The starting design was an antibody Fv set against a bacterial conjugal transfer protein, with its heavy chain mainly on the target's strands and its light chain on arginine-rich loops.

Target: MNNLYRIHCPVCRNKTRDRIREDTVLKNYPLYCPKCKQETLIKVKNLQITTITEPDTLDAEPMNL

Starting design: VH: EVQLVQSGAEVKKPGESLKISCKGSGYTFTSYFIGWVRQMPGKGLEWMGIIYPRSGFTRYSPSFQGQVTISADKSITTAYLQWSSLKASDTAMYYCARKGRESGERRYDLWGQGTLVTVSS VL: DIVMTQTPLSSPVTLGQPASISCRSSQSLVEIDGEQLLSWLQQRPGQPPRLLIYEASNRASGVPDRFSGSGAGTDFTLKISRVEAEDVGVYYCMQNFDIPSTFGGGTKVEIK

Predicted starting complex, target first:
């Protein structure tokens, strides 16, 4: 059974309207929280949700600014 | 005035490349998704895919994955749909439409005028 | 993919009479907060689609009140209380609950 899992806002932990399955892969997804009204870019794979600060382009290493 | 304006009609031969455009104006372009919809002659509407121009997030319908490329240039508030090698079966009307991301805005509320693409030998 | 089944395929109607269009989804379109991600689009001859109804029952800006949407879950209805000549065209239901978004097959409204 492919269950749907609700994504929680990484800032305020409120439920968002976004749902994922075990096989969902998202890159540079603009997760929107209706409570705090913030957009957070996320990466999703294997039910792991990672926040990112800039869109992924290639396998380049982060630069120290 | 809030609008999506698409590039003009195209007449192409099989195997040629093509890139059509959808320019948004009168609103904050980077705050909305842009979706692409195909309508084959005499047929209904088919959702092709979507882009979020601010982040570059894209998602394709399985039917179109690998068949087209959706892109955007947010500096000129324009989204694109492109083929590397057209087929006669690509003959259709192509629409762009914007979709909100916020609660109460998850709908395609603004549509472009369409771009007719004709592919024939 | 969510399958949208739309009936009838064609709805010939006498001017001033009602029309009713049905749309059924293969799964519920209700979000956790009660939002129903079902829209109705109108496509007049030679024109692009136009948003008519969103969230199953809300009229988009500029849409006359003779258009109404109803239904919940998987069964939705668009009604035109008194069909006018300008209402000729094809009507589509569309779901935005899941990717890919999907459309019903369309219902042609025409004057007989």
């Amino acid at each position: 059974m492919n269950n749907l899992y609700r994504i929680h806002c990484p800032v305020c932990r409120n439920k968002t309207r976004d749902r994922i399955r075990e096989d969902t892969v998202l890159k540079n997804y603009p997760l929107y929280c209706p409570k705090c009204k913030q957009e957070t870019l996320i990466k999703v794979k294997n039910l792991q949700i990672t926040t990112i600060t800039e869109p992924d382009t290639l396998d380049a290493e982060p630069m120290n600014l | 005035e809030v609008q999506l304006v698409q590039s003009g009609a195209e007449v192409k031969k099989p195997g040629e490349s093509l890139k059509i455009s959808c320019k948004g104006s009168g609103y904050t372009f980077t705050s909305y998704f842009i979706g692409w919809v195909r309508q084959m002659p005499g047929k209904g509407l088919e959702w092709m895919g979507i882009i979020y121009p601010r982040s570059g997030f894209t998602r394709y319908s399985p039917s179109f994955q690998g068949q087209v490329t959706i892109s955007a240039d947010k500096s000129i508030t324009t989204a694109y749909l492109q083929w590397s090698s057209l087929k006669a079966s690509d003959t259709a009307m192509y629409y762009c439409a914007r979709k909100g991301r916020e609660s109460g805005e998850r709908r395609y509320d603004l549509w472009g005028q369409g771009t007719l693409v004709t592919v024939s030998s | 993919d969510i399958v949208m089944t739309q009936t009838p395929l064609s709805s010939p109607v006498t001017l001033g009479q009602p029309a009713s269009i049905s749309c059924r989804s293969s799964q519920s379109l209700v979000e956790i907060d009660g939002e129903q991600l079902l829209s109705w689009l109108q496509q007049r001859p030679g024109q692009p689609p136009r948003l008519l109804i969103y969230e199953a029952s809300n009229r988009a800006s500029g849409v006359p009140d003779r258009f109404s949407g109803s239904g919940a879950g998987t069964d939705f209805t668009l009604k035109i209380s008194r069909v006018e000549a300008e209402d000729v065209g094809v009507y589509y239901c569309m779901q935005n609950f899941d990717i890919p978004s999907t459309f019903g097959g369309g219902t042609k409204v025409e004057i007989k």

Binder residues carry H: (heavy) or L: (light), target residues have no prefix, and numbering is sequential along each chain. All structures and outcomes came from computed models of the complex, not from measurements.

H:F33, H:Y52 and H:F57 gathered around P30, while H:Y52, H:R54 and H:R101 made polar contacts with E39. The acidic L:E31, L:D33 and L:E35 faced R6, R17 and R19. Each trial was compared with the working design, the best obtained up to that point.

## Trial 1

H:R101G/L:I32L replaced an arginine that lay against Y32 and paired with E39, and an isoleucine touching R6. Modeling suggested much looser binding, and neither substitution was kept. No reliable pose emerged. Losing the arginine's charge and bulk was a plausible cause, though the pair did not isolate it.

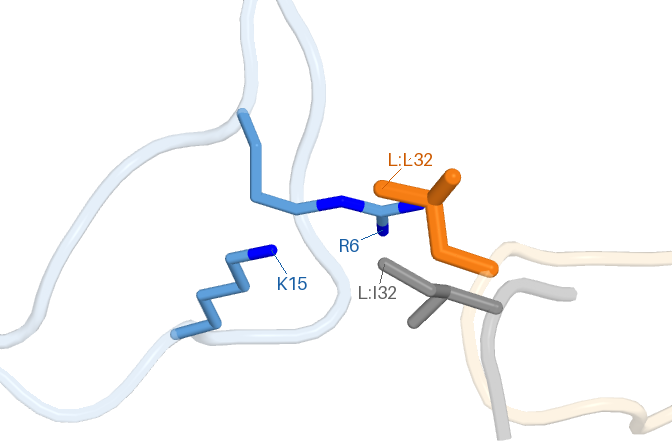
L:I32L is overlaid on the earlier pose near R6 and K15, with the old side chain gray, the new one orange and target residues blue. Each close-up shows one of several predicted models, with close polar atoms joined by dashes; the text counts only contacts that most of the models share.

## Trial 2

L:F97W enlarged a CDR-L3 ring that rested on R19, to which its backbone also hydrogen-bonded. With this substitution, binding was predicted to go up, and it entered the working design. The pose shifted: tryptophan retained both interactions and reached L4, while H:R101 settled against E39. The broader ring probably buried more nonpolar surface.

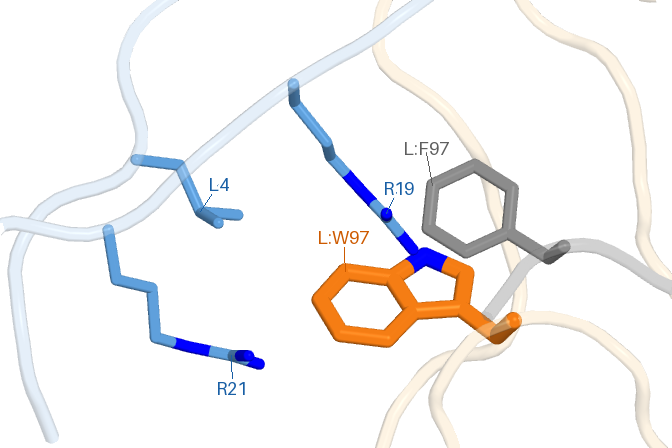
L:F97W is shown with L4, R19 and R21.

## Trial 3

H:F57I changed the CDR-H2 ring lying across L26, N28, Y29 and P30. The variant was expected to bind far less avidly and was dropped. It could not be placed with confidence, but a branched side chain presumably covered this strand less well than a flat ring.

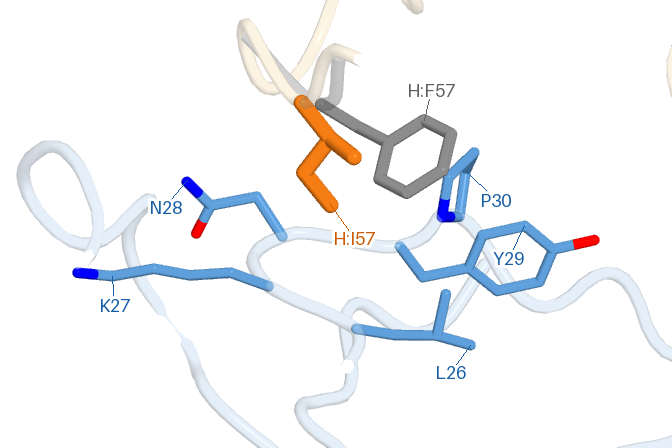
H:F57I is overlaid on the earlier pose beside L26 through P30.

## Trial 4

H:Y52R/L:D98E altered a tyrosine that contacted P30 and hydrogen-bonded to E39, and an aspartate paired with R21. Computed affinity turned out much lower, and both were discarded. The binding geometry was uncertain. Although both new charges suited their neighbors, arginine may have been a poor replacement for the ring on P30.

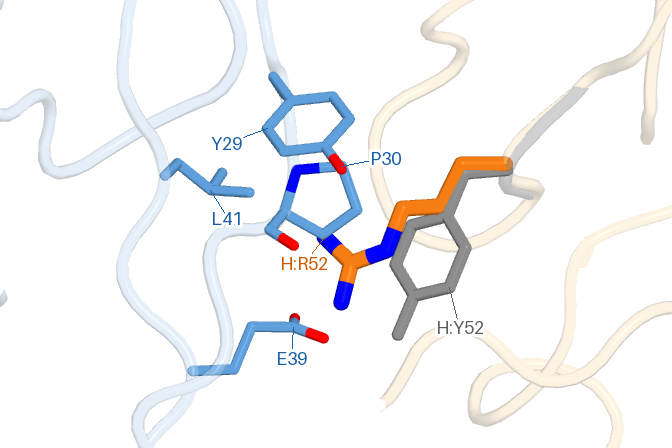
H:Y52R is overlaid on the earlier pose near P30 and E39.

## Trial 5

H:Y52V/L:E31Y replaced the same tyrosine and the glutamate bridging R6 and R19. The model pointed to greatly loosened binding, so the working design stood. No dependable pose was found. Valine cannot hydrogen-bond through its side chain and tyrosine lacks glutamate's charge, so either could have been responsible.

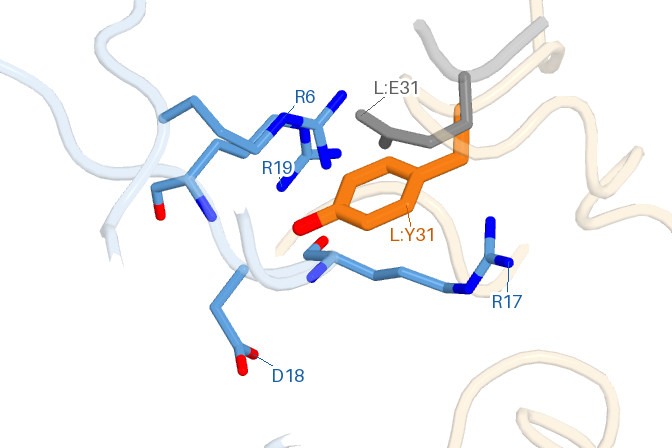
L:E31Y is overlaid on the earlier pose near R6, R17 and R19.

## Trial 6

L:I32L/L:L37M changed two CDR-L1 residues, the first touching R6 and the second lacking a consistent target contact. Once the pair was applied, predicted binding rose, and both were retained. Leucine still met R6 and methionine found no steady partner, leaving the gain unexplained. Leucine's tolerance here made H:R101G the likelier liability in trial 1.

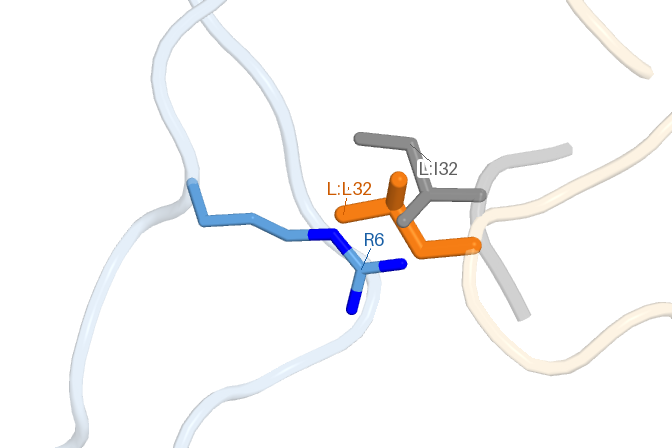
L:I32L is shown beside R6.

## Trial 7

H:E102K reversed the charge of a CDR-H3 residue resting on Y32. The variant was expected to bind about as well as the working design, which stayed unchanged. Lysine also lay against Y32, suggesting that this contact relied on the side chain's aliphatic stem more than its charge.

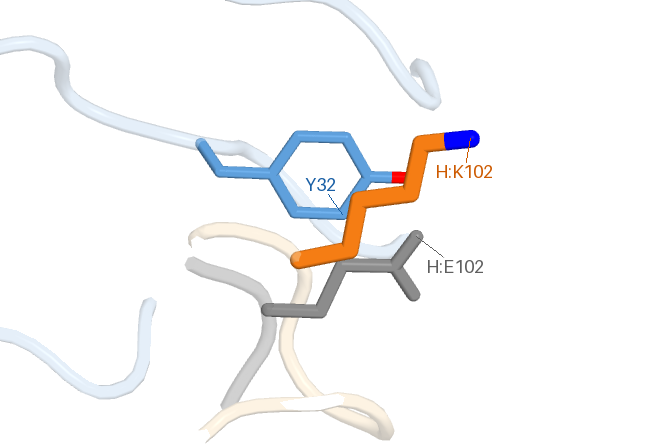
H:E102K is shown beside Y32.

## Trial 8

H:F33L/H:Y52L exchanged two rings on P30, the second also bonded to E39, for leucines. Predicted affinity came out far lower, and the pair was set aside. Its placement was unresolved. Proline often stacks well against aromatic faces, which leucine probably could not imitate, but the two effects were not separated.

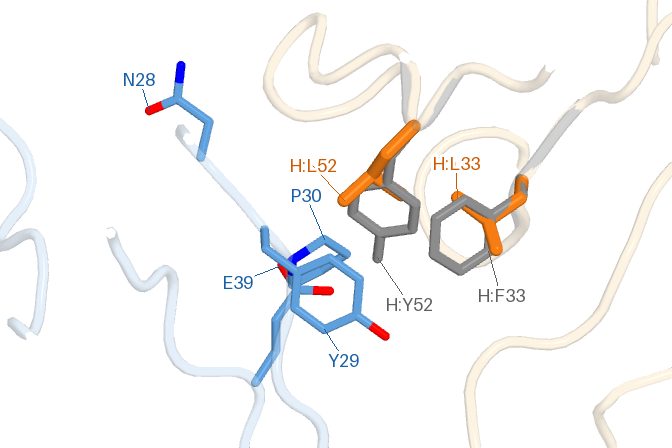
H:F33L/H:Y52L is overlaid on the earlier pose near P30 and E39.

## Trial 9

H:R59P replaced a CDR-H2 arginine hydrogen-bonded to the V25 backbone. The modeled complex suggested tighter binding, and proline was carried forward. Both H:P59 and H:F57 now touched M63, so a small hydrophobic patch may have outweighed the lost bond. Elsewhere, L:L32 reached R19, and L:D33 took over the R6 salt bridge from L:E31.

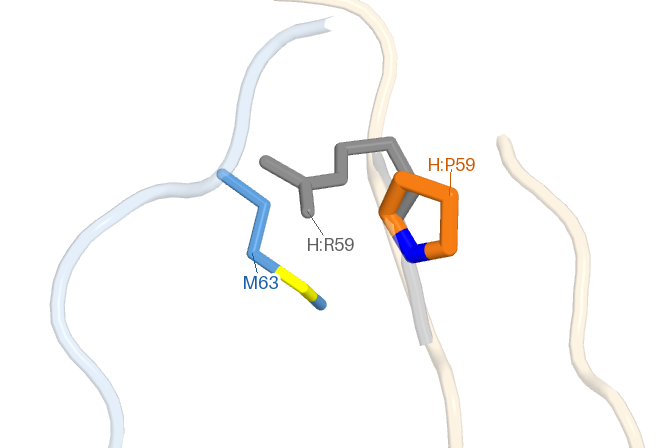
H:R59P is shown near M63, with the old binder overlaid on the new pose.

## Trial 10

H:E102K/L:W97F changed the glutamate on Y32 and the tryptophan on L4 and R19. With both applied, binding was predicted to fall sharply, and neither was adopted. Lysine kept Y32, but phenylalanine lost L4, L:L32 left R19, and H:R106 sat near the like-charged R17. Given trial 7, the smaller ring was the likelier cause.

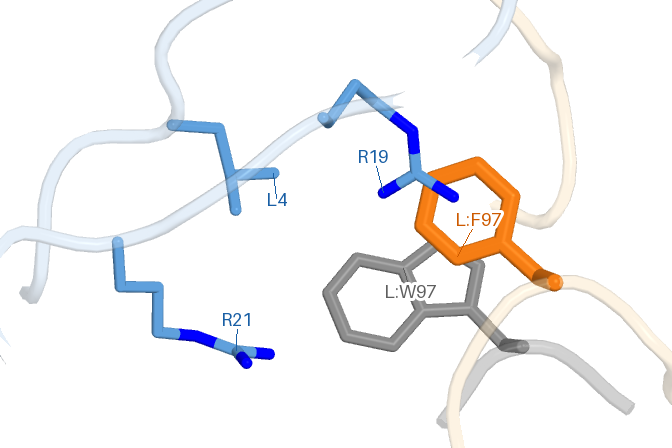
L:W97F is shown with L4, R19 and R21.

## Trial 11

H:G56M/L:E31W enlarged a glycine that grazed N28 and a glutamate paired with R19. The variant was predicted to bind much less avidly and was not kept. Without a trustworthy pose, crowding near N28 and loss of charge near R19 both remained possible explanations.

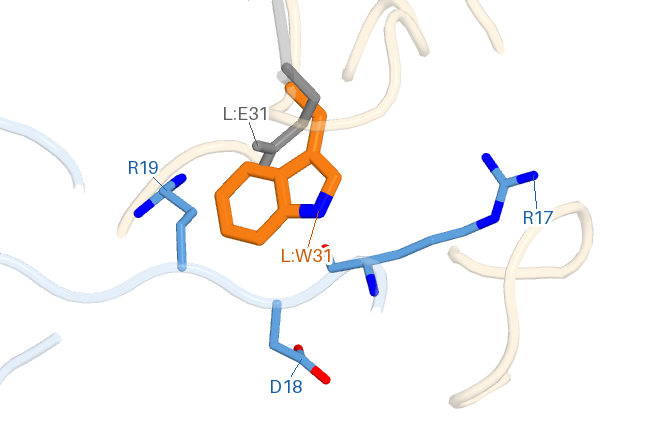
L:E31W is overlaid on the earlier pose near R17, D18 and R19.

## Trial 12

H:S55Y/L:L32E replaced a serine that hydrogen-bonded to N28 and touched L41, and a leucine against L4, R6 and R19. Computed affinity proved lower, and the pair was rejected. Tyrosine met P30, L41 and P55 and bonded to E39, but gave up N28. Glutamate formed a salt bridge with R6 but lost L4 and R19. The new interactions apparently did not repay those surrendered.

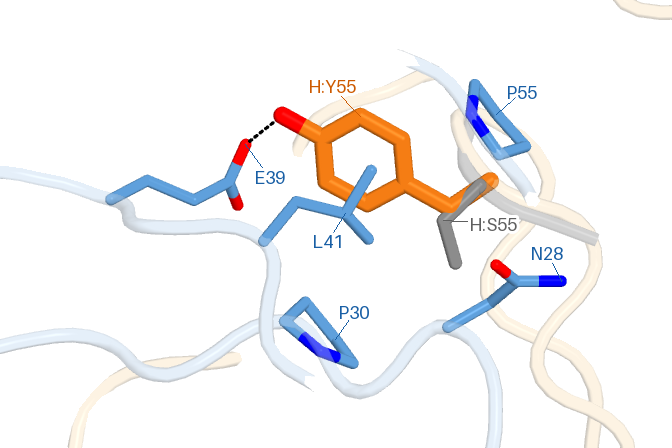
H:S55Y is shown with N28, P30, E39, L41 and P55.

## Trial 13

H:F57Y/H:T58Y altered the ring spanning L26, N28, Y29, P30 and M63, and a threonine that brushed M63. Modeling indicated much looser binding, and the working design was retained. H:Y57 lost N28 and M63, while H:Y58 only skimmed L58. The added hydroxyl, the neighboring bulk or both may have disturbed this largely nonpolar patch.

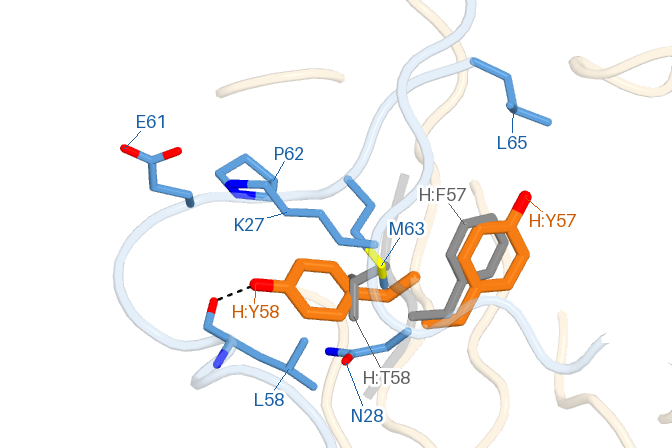
H:F57Y/H:T58Y is shown near N28, L58, M63 and L65.

## Trial 14

L:E35D shortened an acidic side chain paired with R17. With this substitution, binding was expected to go down, so glutamate stayed. Aspartate kept the salt bridge and pressed against R17, while L:L32 lost R19. The shorter reach may have pulled CDR-L1 into a less favorable position.

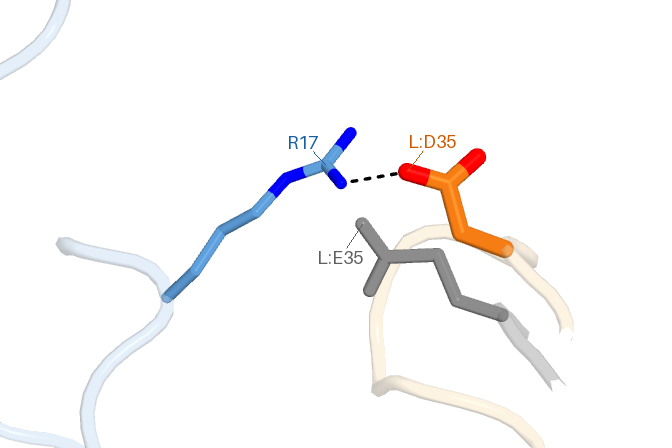
L:E35D is shown beside R17.

## Trial 15

H:F57W/L:W97Q changed the phenylalanine between the P30 strand and M63, and the tryptophan covering L4 and R19. The variant was expected to bind far less avidly and was discarded. Its pose was unreliable. Excess bulk at the first site or lost aromatic surface at the second could have contributed.

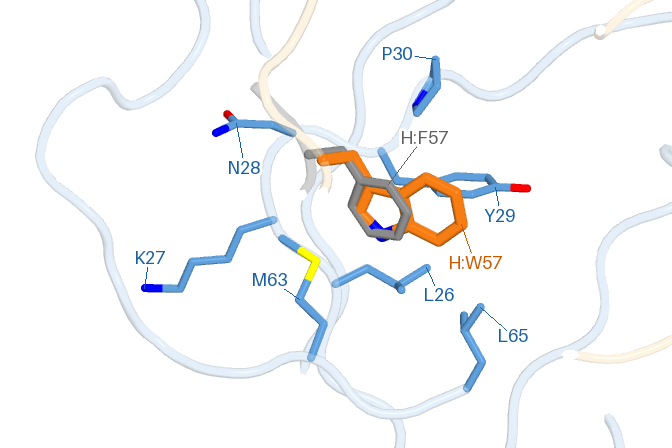
H:F57W is shown with L26 through P30, M63 and L65.

## Trial 16

H:E102K/L:G34D replaced the glutamate on Y32 and a glycine without a regular target partner. Predicted affinity turned out higher, and both joined the working design. Lysine stayed on Y32, and aspartate made no lasting contact. H:P59 gained L65, H:R101 leaned on E39 and H:R106 bonded to the R17 backbone, whereas L:L32 lost R19 and L:D33 lost its R6 bridge. Extra negative charge near the target's arginines may have helped, but L:G34D was never tested alone.

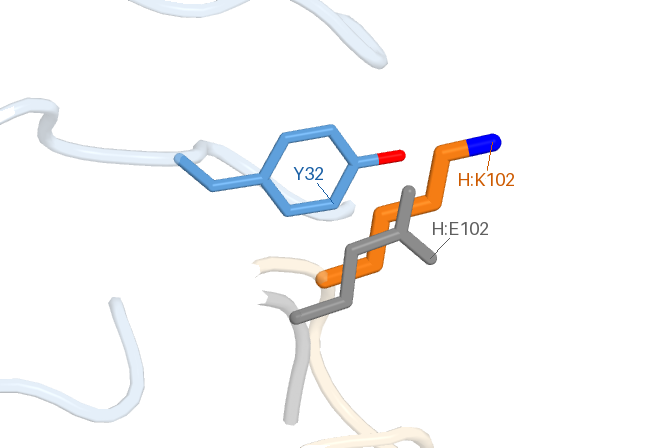
H:E102K is shown next to Y32.

## Trial 17

H:F57H/H:R106F altered the ring on the P30 strand and M63, and an arginine engaging the R17 backbone and D18. The model suggested greatly weakened binding, and neither was kept. No convincing pose resulted. Histidine is smaller and more polar than the ring it replaced, and phenylalanine cannot pair with D18, so both were plausible costs.

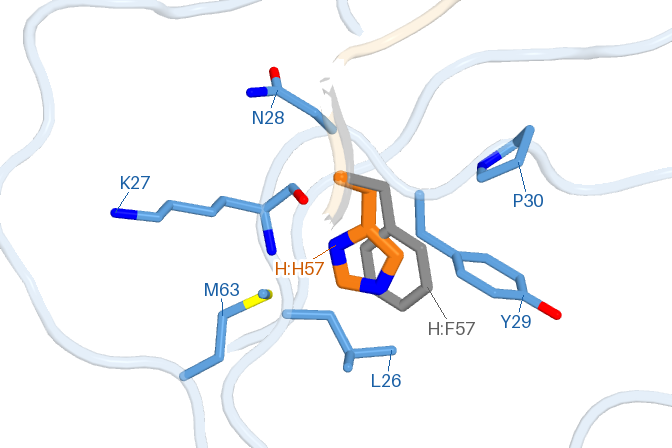
H:F57H is overlaid on the earlier pose near L26 through P30 and M63.

## Trial 18

L:W97F alone reduced the ring lying on L4 and R19. When it was applied, predicted binding dropped steeply, and tryptophan was retained. Phenylalanine preserved the R19 interactions but missed L4, supporting the inference that tryptophan's extra reach mattered.

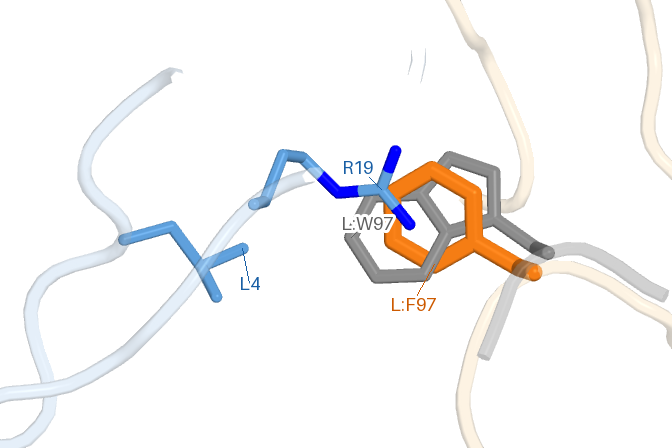
L:W97F is shown with L4 and R19.

## Final design and target preferences

The best design came from trial 16 and carried H:R59P/H:E102K/L:I32L/L:G34D/L:L37M/L:F97W. Its interface was modeled with confidence, and it was predicted to bind far better than the start.

Final design: VH: EVQLVQSGAEVKKPGESLKISCKGSGYTFTSYFIGWVRQMPGKGLEWMGIIYPRSGFTPYSPSFQGQVTISADKSITTAYLQWSSLKASDTAMYYCARKGRKSGERRYDLWGQGTLVTVSS VL: DIVMTQTPLSSPVTLGQPASISCRSSQSLVELDDEQMLSWLQQRPGQPPRLLIYEASNRASGVPDRFSGSGAGTDFTLKISRVEAEDVGVYYCMQNWDIPSTFGGGTKVEIK

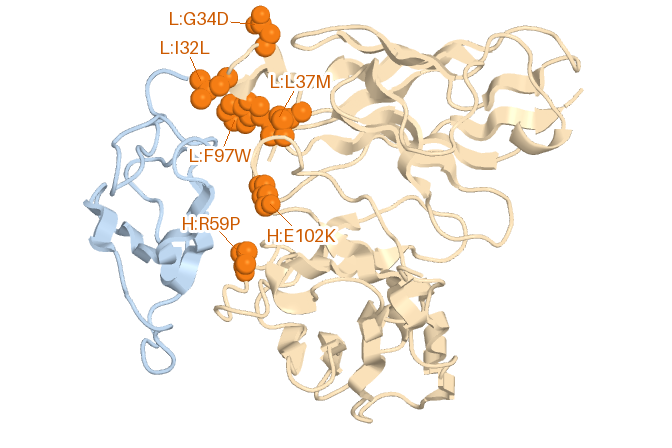
The final complex is shown with the target pale blue, the binder pale orange and side chains differing from the start as orange spheres.

The predictions favored aromatic rings around P30, namely H:F33, H:Y52 and especially H:F57, with H:R54 and H:R101 supplying positive charge at E39. They also favored small, polar H:S55 beside N28, proline at H:59 against M63 and L65, and tryptophan at L:97 spanning L4 and R19. The target's arginines were best met by the acidic L:E31, L:D33, L:E35 and L:D98, with nonpolar L:L32 alongside, while H:102 accepted either charge.

Single substitutions argued against a smaller ring at L:97, isoleucine at H:57 and a shorter acid at L:35. Paired substitutions, whose effects were harder to assign, argued against replacing H:Y52, H:R101 or H:R106, using other rings at H:57, or trading the charge of L:E31 for aromatic bulk.